Substitutions in a nanobody designed against bacterial MsrB

The target was the bacterial peptide methionine sulfoxide reductase MsrB.

Target sequence: MADDKTLTDAEWRERLSPEQYHVLREAGTERAFTGKYDKHYDAGEYYCAGCGAKLFASDAKYNSGCGWPAFTKPAEGEAVTEHRDTSFGMVRTEVVCSNCDGHLGHVFPDGPPDAGGMRYCINSASLSFEPDDTSGDDAD

Starting nanobody, numbered sequentially rather than by an antibody scheme: QLQLVESGGGLVQAGGSLRLSCTASGSTSLMGWFRQGPGKEREFVAVIDSDIGTLYYVDSVKGRFTISRDNAKNTLYLQMNSLKSEDTAVYYCAALPRGDDMLWYWGKGTRVTVSS

This is the structural model for those sequences.
Amino acid sequence: MADDKTLTDAEWRERLSPEQYHVLREAGTERAFTGKYDKHYDAGEYYCAGCGAKLFASDAKYNSGCGWPAFTKPAEGEAVTEHRDTSFGMVRTEVVCSNCDGHLGHVFPDGPPDAGGMRYCINSASLSFEPDDTSGDDAD
Amino acid sequence: QLQLVESGGGLVQAGGSLRLSCTASGSTSLMGWFRQGPGKEREFVAVIDSDIGTLYYVDSVKGRFTISRDNAKNTLYLQMNSLKSEDTAVYYCAALPRGDDMLWYWGKGTRVTVSS
Repeated sequence: MADDKTLTDAEWRERLSPEQYHVLREAGTERAFTGKYDKHYDAGEYYCAGCGAKLFASDAKYNSGCGWPAFTKPAEGEAVTEHRDTSFGMVRTEVVCSNCDGHLGHVFPDGPPDAGGMRYCINSASLSFEPDDTSGDDAD
Repeated sequence: QLQLVESGGGLVQAGGSLRLSCTASGSTSLMGWFRQGPGKEREFVAVIDSDIGTLYYVDSVKGRFTISRDNAKNTLYLQMNSLKSEDTAVYYCAALPRGDDMLWYWGKGTRVTVSS
């Protein structure tokens, strides 16, 4: 929703934990191997922790060993926006939520060749996970 | 900017051992080893976060490889024991410089060949 892009820093600070704010709004990076979704492979979907937009699905998540959740692709092509950054020595591509512009992480061309060769390296603090829950829920 | 210099690769028979070293030219928060075998994707091997002392290994090397770091010398080590032919790869030192997020810097690699 466009109204998420109009929230003030104070409003974001009130709605987000300090860790979420640091990642989503200050473009921070959680310490490698500490995120709650780094070694998380349950079936389900990953949403932007800031705005609730769907970003990634578990079927694209894989163990890259990079120290952050890694995905081969977003859930939909327009779910994330990529910003190319050319710096000395390396080309870097930032990944943000297309809905709220929250910082998610980076994408690198060193992913599995069988899955398109891309590694979306995403902060756990930028994500909220919803499991595919069929046990006891009134889904029918 | 951040430079990584590996050494210690070579030819070794299965069951043998090698010790890899890597020296970083700047301050790092995380260092590790990745490898790329013939016809395979680059894979994570081992990482050490020397600020909190946490070690992470890929399952296939647990119990055989030991990562360690001398923070004063900015030097990373990988002791590889009980080597198998499947361990044949170019081993890359990798590091995250302090202040640079998710962007691993890579050495040129050192070749390890395990003959059966």

All structures and changes in binding were predicted by computation, and none was measured in the laboratory.

Trial 1. Binder methionine 102 was changed to phenylalanine. In the starting design, which served as the current lead, Met102 lay against Thr29, Trp68, Gly105, Phe108 and Cys121 of the target. In the model, the substitution appeared to leave the nanobody worse at binding MsrB, and it was not kept. The variant could not be placed on the target with confidence, so its contacts were unknown. A rigid ring may have fitted poorly into a site that accommodated the slender, flexible methionine.

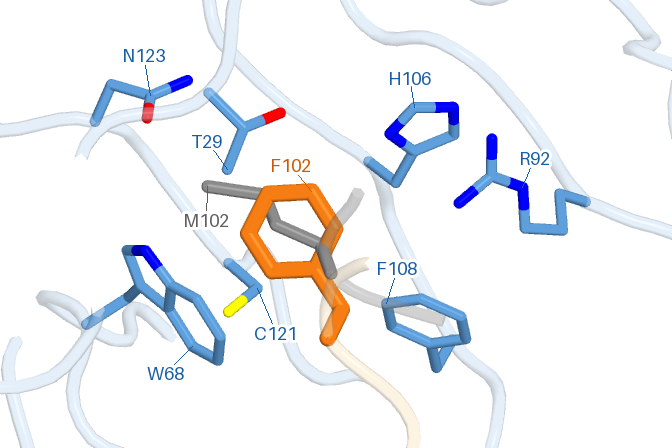
Binder methionine 102 (gray) to phenylalanine (orange), with target residues in blue, including Thr29, Trp68, Phe108 and Cys121. Here and below, any dashes link polar atoms that lie close in one sampled model; the text counts only contacts that most of the models share.

Trial 2. The same binder residue, surrounded by target Thr29, Trp68, Gly105, Phe108 and Cys121, was changed from methionine 102 to histidine. Predicted affinity was compromised, and Met102 stayed. No reliable arrangement of the complex emerged. Histidine is both less flexible and more polar than methionine, and either property could have been unwelcome among these largely nonpolar neighbours.

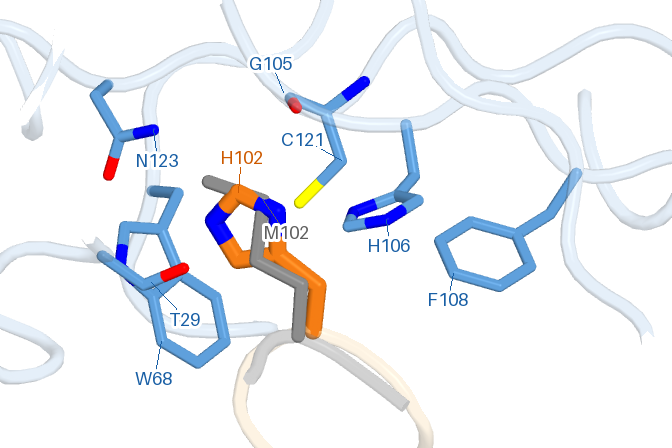
Binder methionine 102 to histidine, shown with target Thr29, Trp68, His106, Phe108 and Cys121.

Trial 3. Two binder substitutions were made together, tyrosine 56 to threonine and tryptophan 104 to leucine. Tyr56 had rested on target Phe33 and Lys39, whereas Trp104 only grazed target Cys66 and Trp68. Modelled engagement of the target was reduced relative to the current lead, and both were dropped. The binding geometry was too uncertain to assign new contacts. Each change replaced an aromatic side chain with a smaller one and may have cost packing surface, but their effects could not be separated.

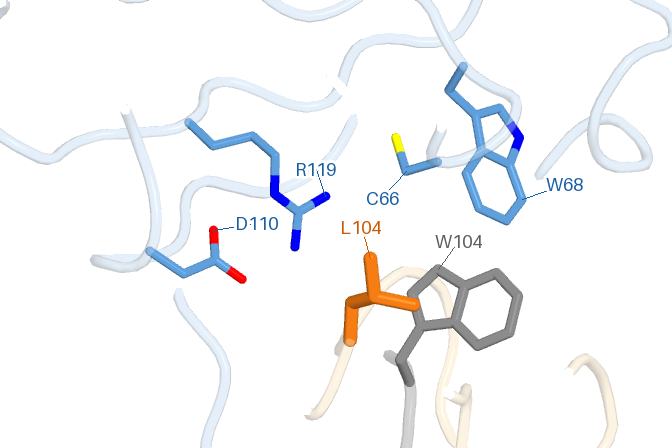
Binder tryptophan 104 to leucine, shown with target Cys66, Trp68, Asp110 and Arg119.

Trial 4. Binder leucine 30 was changed to tryptophan, and valine 47 to alanine. Both original side chains touched target Phe33. Recognition of the target was predicted to continue about unaltered, and the current lead was retained. Trp30 lay against target Ala32, Ala47 made no consistent contact, and binder Trp104 now reached target Phe33. The new contacts may have offset those lost, although the paired trial did not show that either substitution was neutral alone.

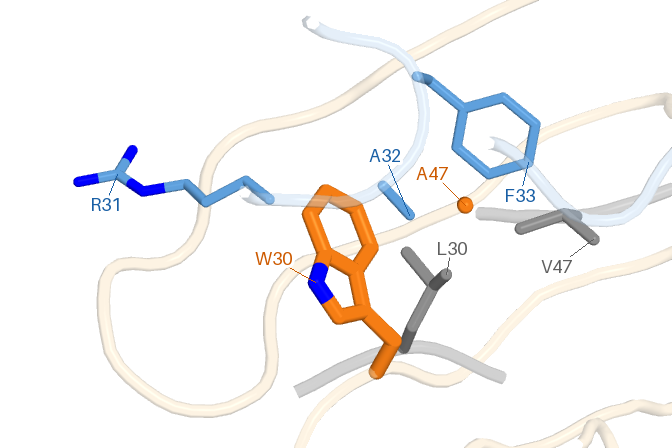
Binder leucine 30 to tryptophan and valine 47 to alanine, shown with target Arg31, Ala32 and Phe33.

Trial 5. Binder tryptophan 104, in marginal contact with target Cys66 and Trp68, was changed to serine. With this substitution, the modelled nanobody appeared to bind less tightly, and Trp104 was kept. The prediction gave no dependable position for the variant. The slight contacts of Trp104 did not explain the result; its bulk may have helped to shape the loop bearing binder Met102.

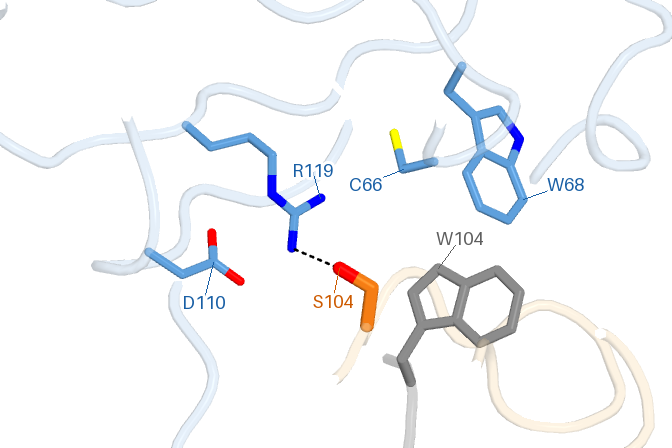
Binder tryptophan 104 to serine, shown with target Cys66, Trp68, Asp110 and Arg119.

Trial 6. Binder aspartate 100, which only brushed target Arg92, was changed to leucine. In the model, this appeared to make the nanobody better at binding MsrB, and the variant became the current lead. Leu100 nestled against target Phe88, Met90 and Arg92, and binder Met102 gained a backbone hydrogen bond to target Arg119. A nonpolar side chain probably suited the phenylalanine and methionine of this patch better than a carboxylate, which is costly to remove from water and had formed no salt bridge with the nearby arginine.

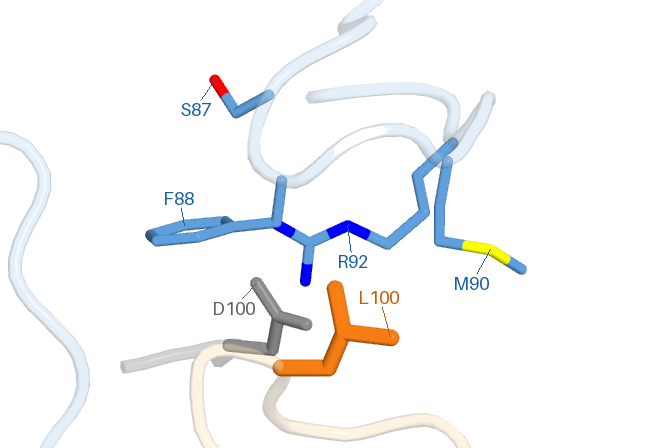
Binder aspartate 100 to leucine, shown with target Ser87, Phe88, Met90 and Arg92.

Trial 7. Binder aspartate 101 was changed to glutamate, and methionine 102 to tyrosine. Asp101 had touched and hydrogen-bonded to target Thr29, and made a backbone hydrogen bond to target Arg92. Met102 had contacted target Thr29, Trp68, Gly105, Phe108, Cys121 and Ile122, with its backbone bonded to Arg119. Predicted affinity was severely compromised, and neither substitution was retained. No trustworthy model of the complex resulted. Another ring at position 102 was a plausible cause, given trials 1 and 2, but the longer glutamate could also have disturbed the bond to Thr29.

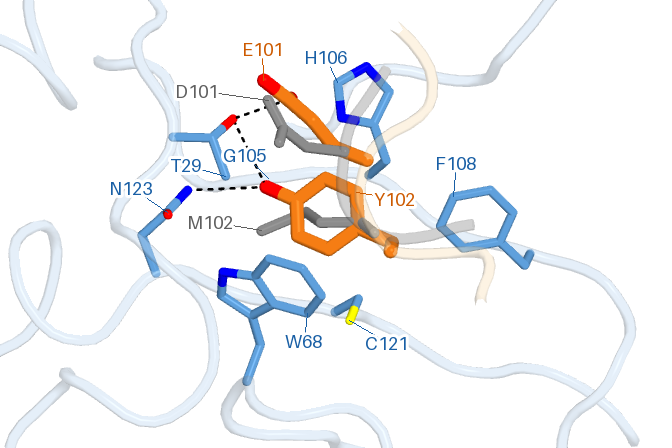
Binder aspartate 101 to glutamate and methionine 102 to tyrosine, shown with target Thr29, Trp68, Phe108 and Cys121.

Trial 8. Binder leucine 30 was changed to tyrosine. In the current lead, the leucine made only glancing contact with target Ala32. Computed engagement of the target improved, and Tyr30 was carried forward with Leu100. The tyrosine lay against Ala32 and formed a hydrogen bond to its backbone. The ring probably reached this surface more fully than leucine did, though the separate value of the hydrogen bond was unclear.

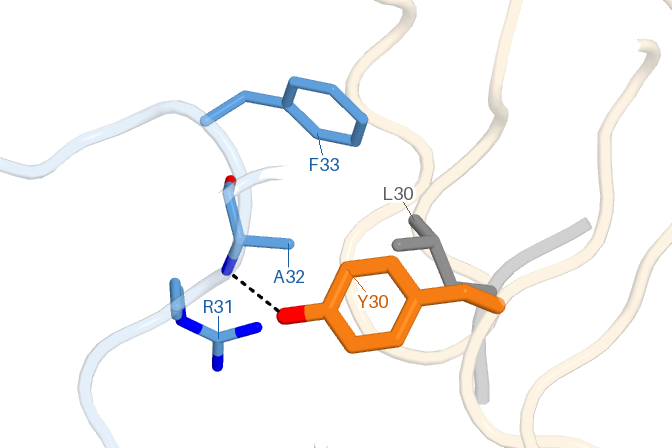
Binder leucine 30 to tyrosine, shown with target Arg31, Ala32 and Phe33.

Trial 9. Binder tyrosine 30, which rested on target Ala32 and bonded to its backbone, was changed to tryptophan. Recognition of the target was predicted to deteriorate, so Tyr30 remained. Trp30 touched target Ala32 and Phe33 without the hydrogen bond. Elsewhere, binder Asp101 gained contact with target Trp68, and binder Ile52 lost contact with target Arg31. These exchanges offered no clear explanation, but the larger double ring may have fitted less comfortably than a single ring.

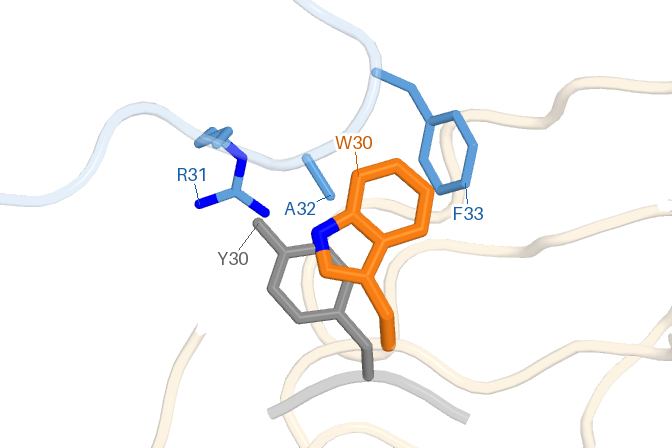
Binder tyrosine 30 to tryptophan, shown with target Arg31, Ala32 and Phe33.

Trial 10. Binder tyrosine 56, which leaned on target Phe33, was changed to tryptophan. The resulting nanobody was predicted to bind less tightly and was set aside. Trp56 contacted target Thr34 instead of Phe33. Exchanging an aromatic partner for a small, polar one probably gave less favorable packing despite the larger binder side chain.

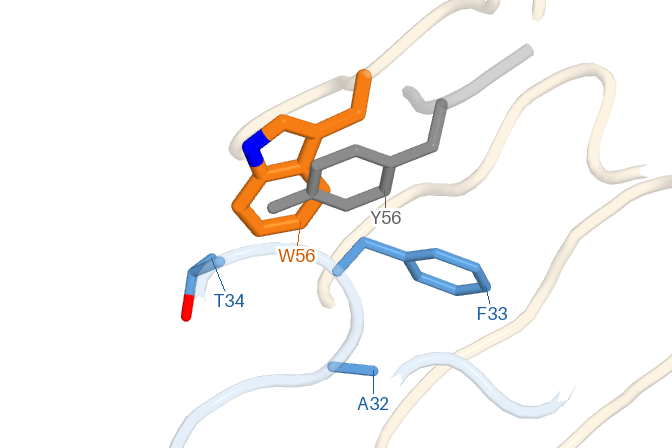
Binder tyrosine 56 to tryptophan, shown with target Ala32, Phe33 and Thr34.

Trial 11. Binder aspartate 49, which formed a salt bridge with target Arg31, was changed to tryptophan. In the model, the substitution appeared to leave the nanobody a poorer binder, and Asp49 was retained. Trp49 lay against target Thr34, and the salt bridge was gone. The new packing presumably failed to compensate for the lost pairing of opposite charges.

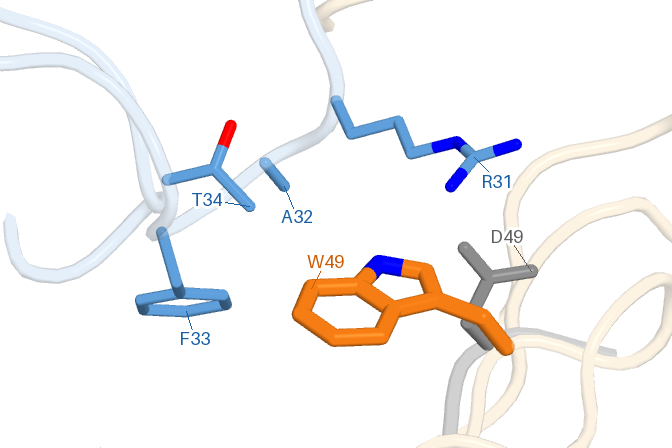
Binder aspartate 49 to tryptophan, shown with target Arg31, Ala32, Phe33 and Thr34.

Trial 12. Binder methionine 102 was changed to isoleucine, and tryptophan 104 to arginine. Met102 had occupied its site among target Thr29, Trp68, Gly105, Phe108 and Cys121, with the backbone bond to Arg119. In the current lead, Trp104 lay against target Phe33 and Cys66 and hydrogen-bonded to the Cys66 backbone. Expected affinity fell sharply, and both substitutions were discarded. The placement of the variant was too doubtful to describe its contacts. Branched isoleucine may have fitted the methionine site poorly, and arginine put a charge where an aromatic ring had been, but neither effect was isolated.

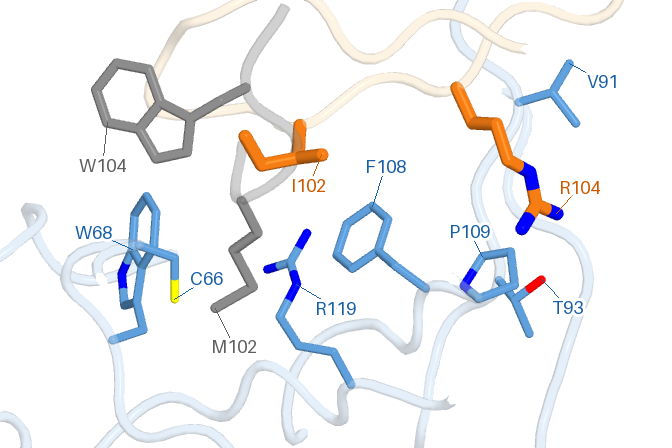
Binder methionine 102 to isoleucine and tryptophan 104 to arginine, shown with target Cys66, Trp68, Phe108 and Arg119.

Trial 13. Binder leucine 100 was changed to glutamate, and tryptophan 104 to proline. Leu100 had contacted target Phe88 and Met90, while Trp104 touched target Phe33 and Cys66 and bonded to the latter's backbone. Modelled engagement was greatly reduced relative to the current lead, which was kept. Glu100 had no persistent target contact, and Pro104 retained only the packing against Cys66. Binder Tyr105 lost target Met90, although binder Tyr30 and Phe34 gained contacts with target Phe33 and Gly65, respectively. A charge beside the nonpolar patch, loss of the tryptophan's interactions and proline's constraint on the loop could each have contributed.

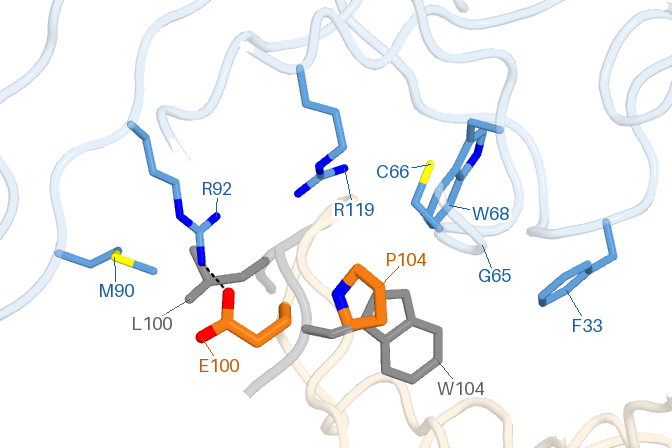
Binder leucine 100 to glutamate and tryptophan 104 to proline, shown with target Phe33, Cys66, Met90 and Arg92.

Trial 14. Binder aspartate 101 was changed to isoleucine. The aspartate had touched and hydrogen-bonded to target Thr29, with a backbone hydrogen bond to target Arg92. Recognition of MsrB was expected to worsen, and Asp101 stayed. Ile101 still touched Thr29 but made neither hydrogen bond. Binder Leu100 also lost target Phe88, and binder Tyr105 lost target Met90, suggesting that the aspartate helped to position the surrounding loop.

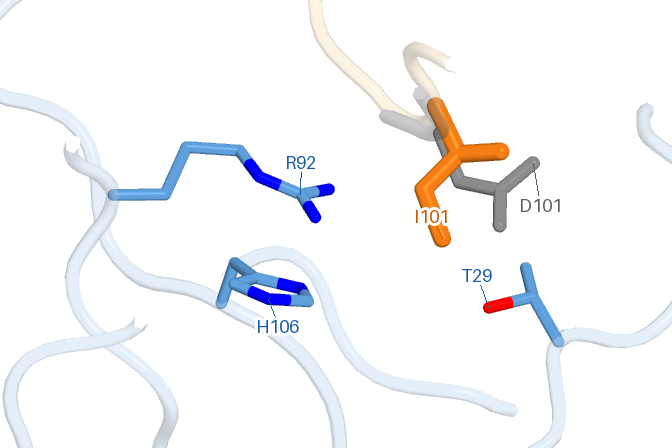
Binder aspartate 101 to isoleucine, shown with target Thr29, Arg92 and His106.

Trial 15. Binder tyrosine 30 was changed to phenylalanine, and serine 50 to leucine. Tyr30 had lain against target Ala32 and bonded to its backbone, whereas Ser50 had no regular target contact. With both substitutions, the modelled nanobody appeared to bind more tightly, and it became the current lead. Phe30 spanned target Arg31, Ala32 and Phe33, while Leu50 made no consistent contact. Binder Asp51 regained a salt bridge with target Arg31 seen in the starting design, and binder Phe34 and Asp101 picked up target Gly65 and Trp68, respectively. Binder Ile52 lost target Arg31, and Asp101 lost its hydrogen bond to target Thr29. Broader ring packing may have outweighed the lost hydrogen bonds, but an indirect effect of Leu50 could not be excluded.

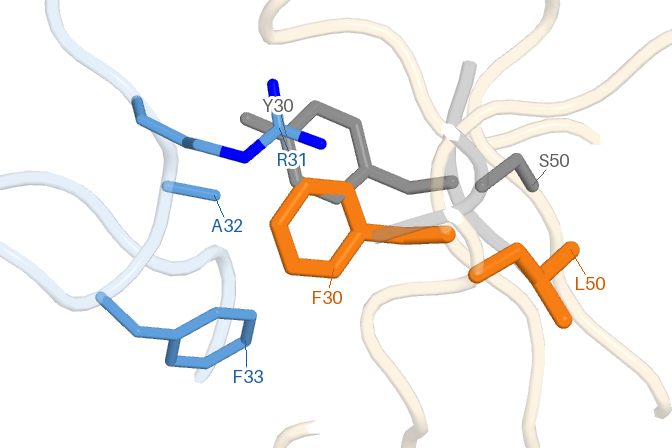
Binder tyrosine 30 to phenylalanine and serine 50 to leucine, shown with target Arg31, Ala32 and Phe33.

The design from trial 15 ranked highest in the series. It differed from the start by leucine 30 to phenylalanine, serine 50 to leucine and aspartate 100 to leucine. Its predicted binding was far better than that of the starting design, and its interface was modelled with moderate confidence.

Final sequence: QLQLVESGGGLVQAGGSLRLSCTASGSTSFMGWFRQGPGKEREFVAVIDLDIGTLYYVDSVKGRFTISRDNAKNTLYLQMNSLKSEDTAVYYCAALPRGLDMLWYWGKGTRVTVSS

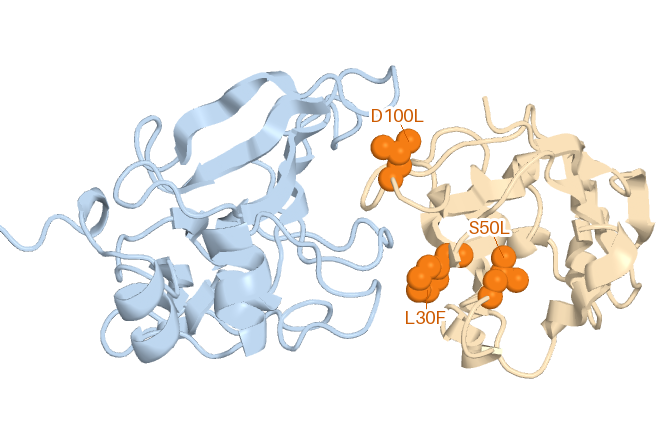
The whole final complex, with MsrB in pale blue, the nanobody in pale orange and the side chains that differ from the start as orange spheres.

The predictions favored a binder anchored by the loop at positions 100 to 104. This called for a nonpolar leucine at 100 against target Phe88 and Met90, aspartate at 101 beside target Thr29 and Arg92, and a flexible methionine at 102 among target Trp68, Phe108 and Cys121. Tryptophan was preferred at 104, against target Phe33 and Cys66. Binder Leu96 and Leu103 added nonpolar contacts but were not varied. Around target Arg31 to Phe33, the predictions favored a single aromatic ring at binder position 30, tyrosine at 56, and an acidic residue at 49 that paired with Arg31 alongside the untested Asp51. The contribution of binder Leu50 remained unresolved.

The predictions disfavored rings at binder position 102, isoleucine at 101, serine at 104, an acidic residue at 100, and tryptophan in place of Tyr30, Asp49 or Tyr56. Every variant that replaced Met102 or Trp104, alone or in combination, was predicted to bind less well.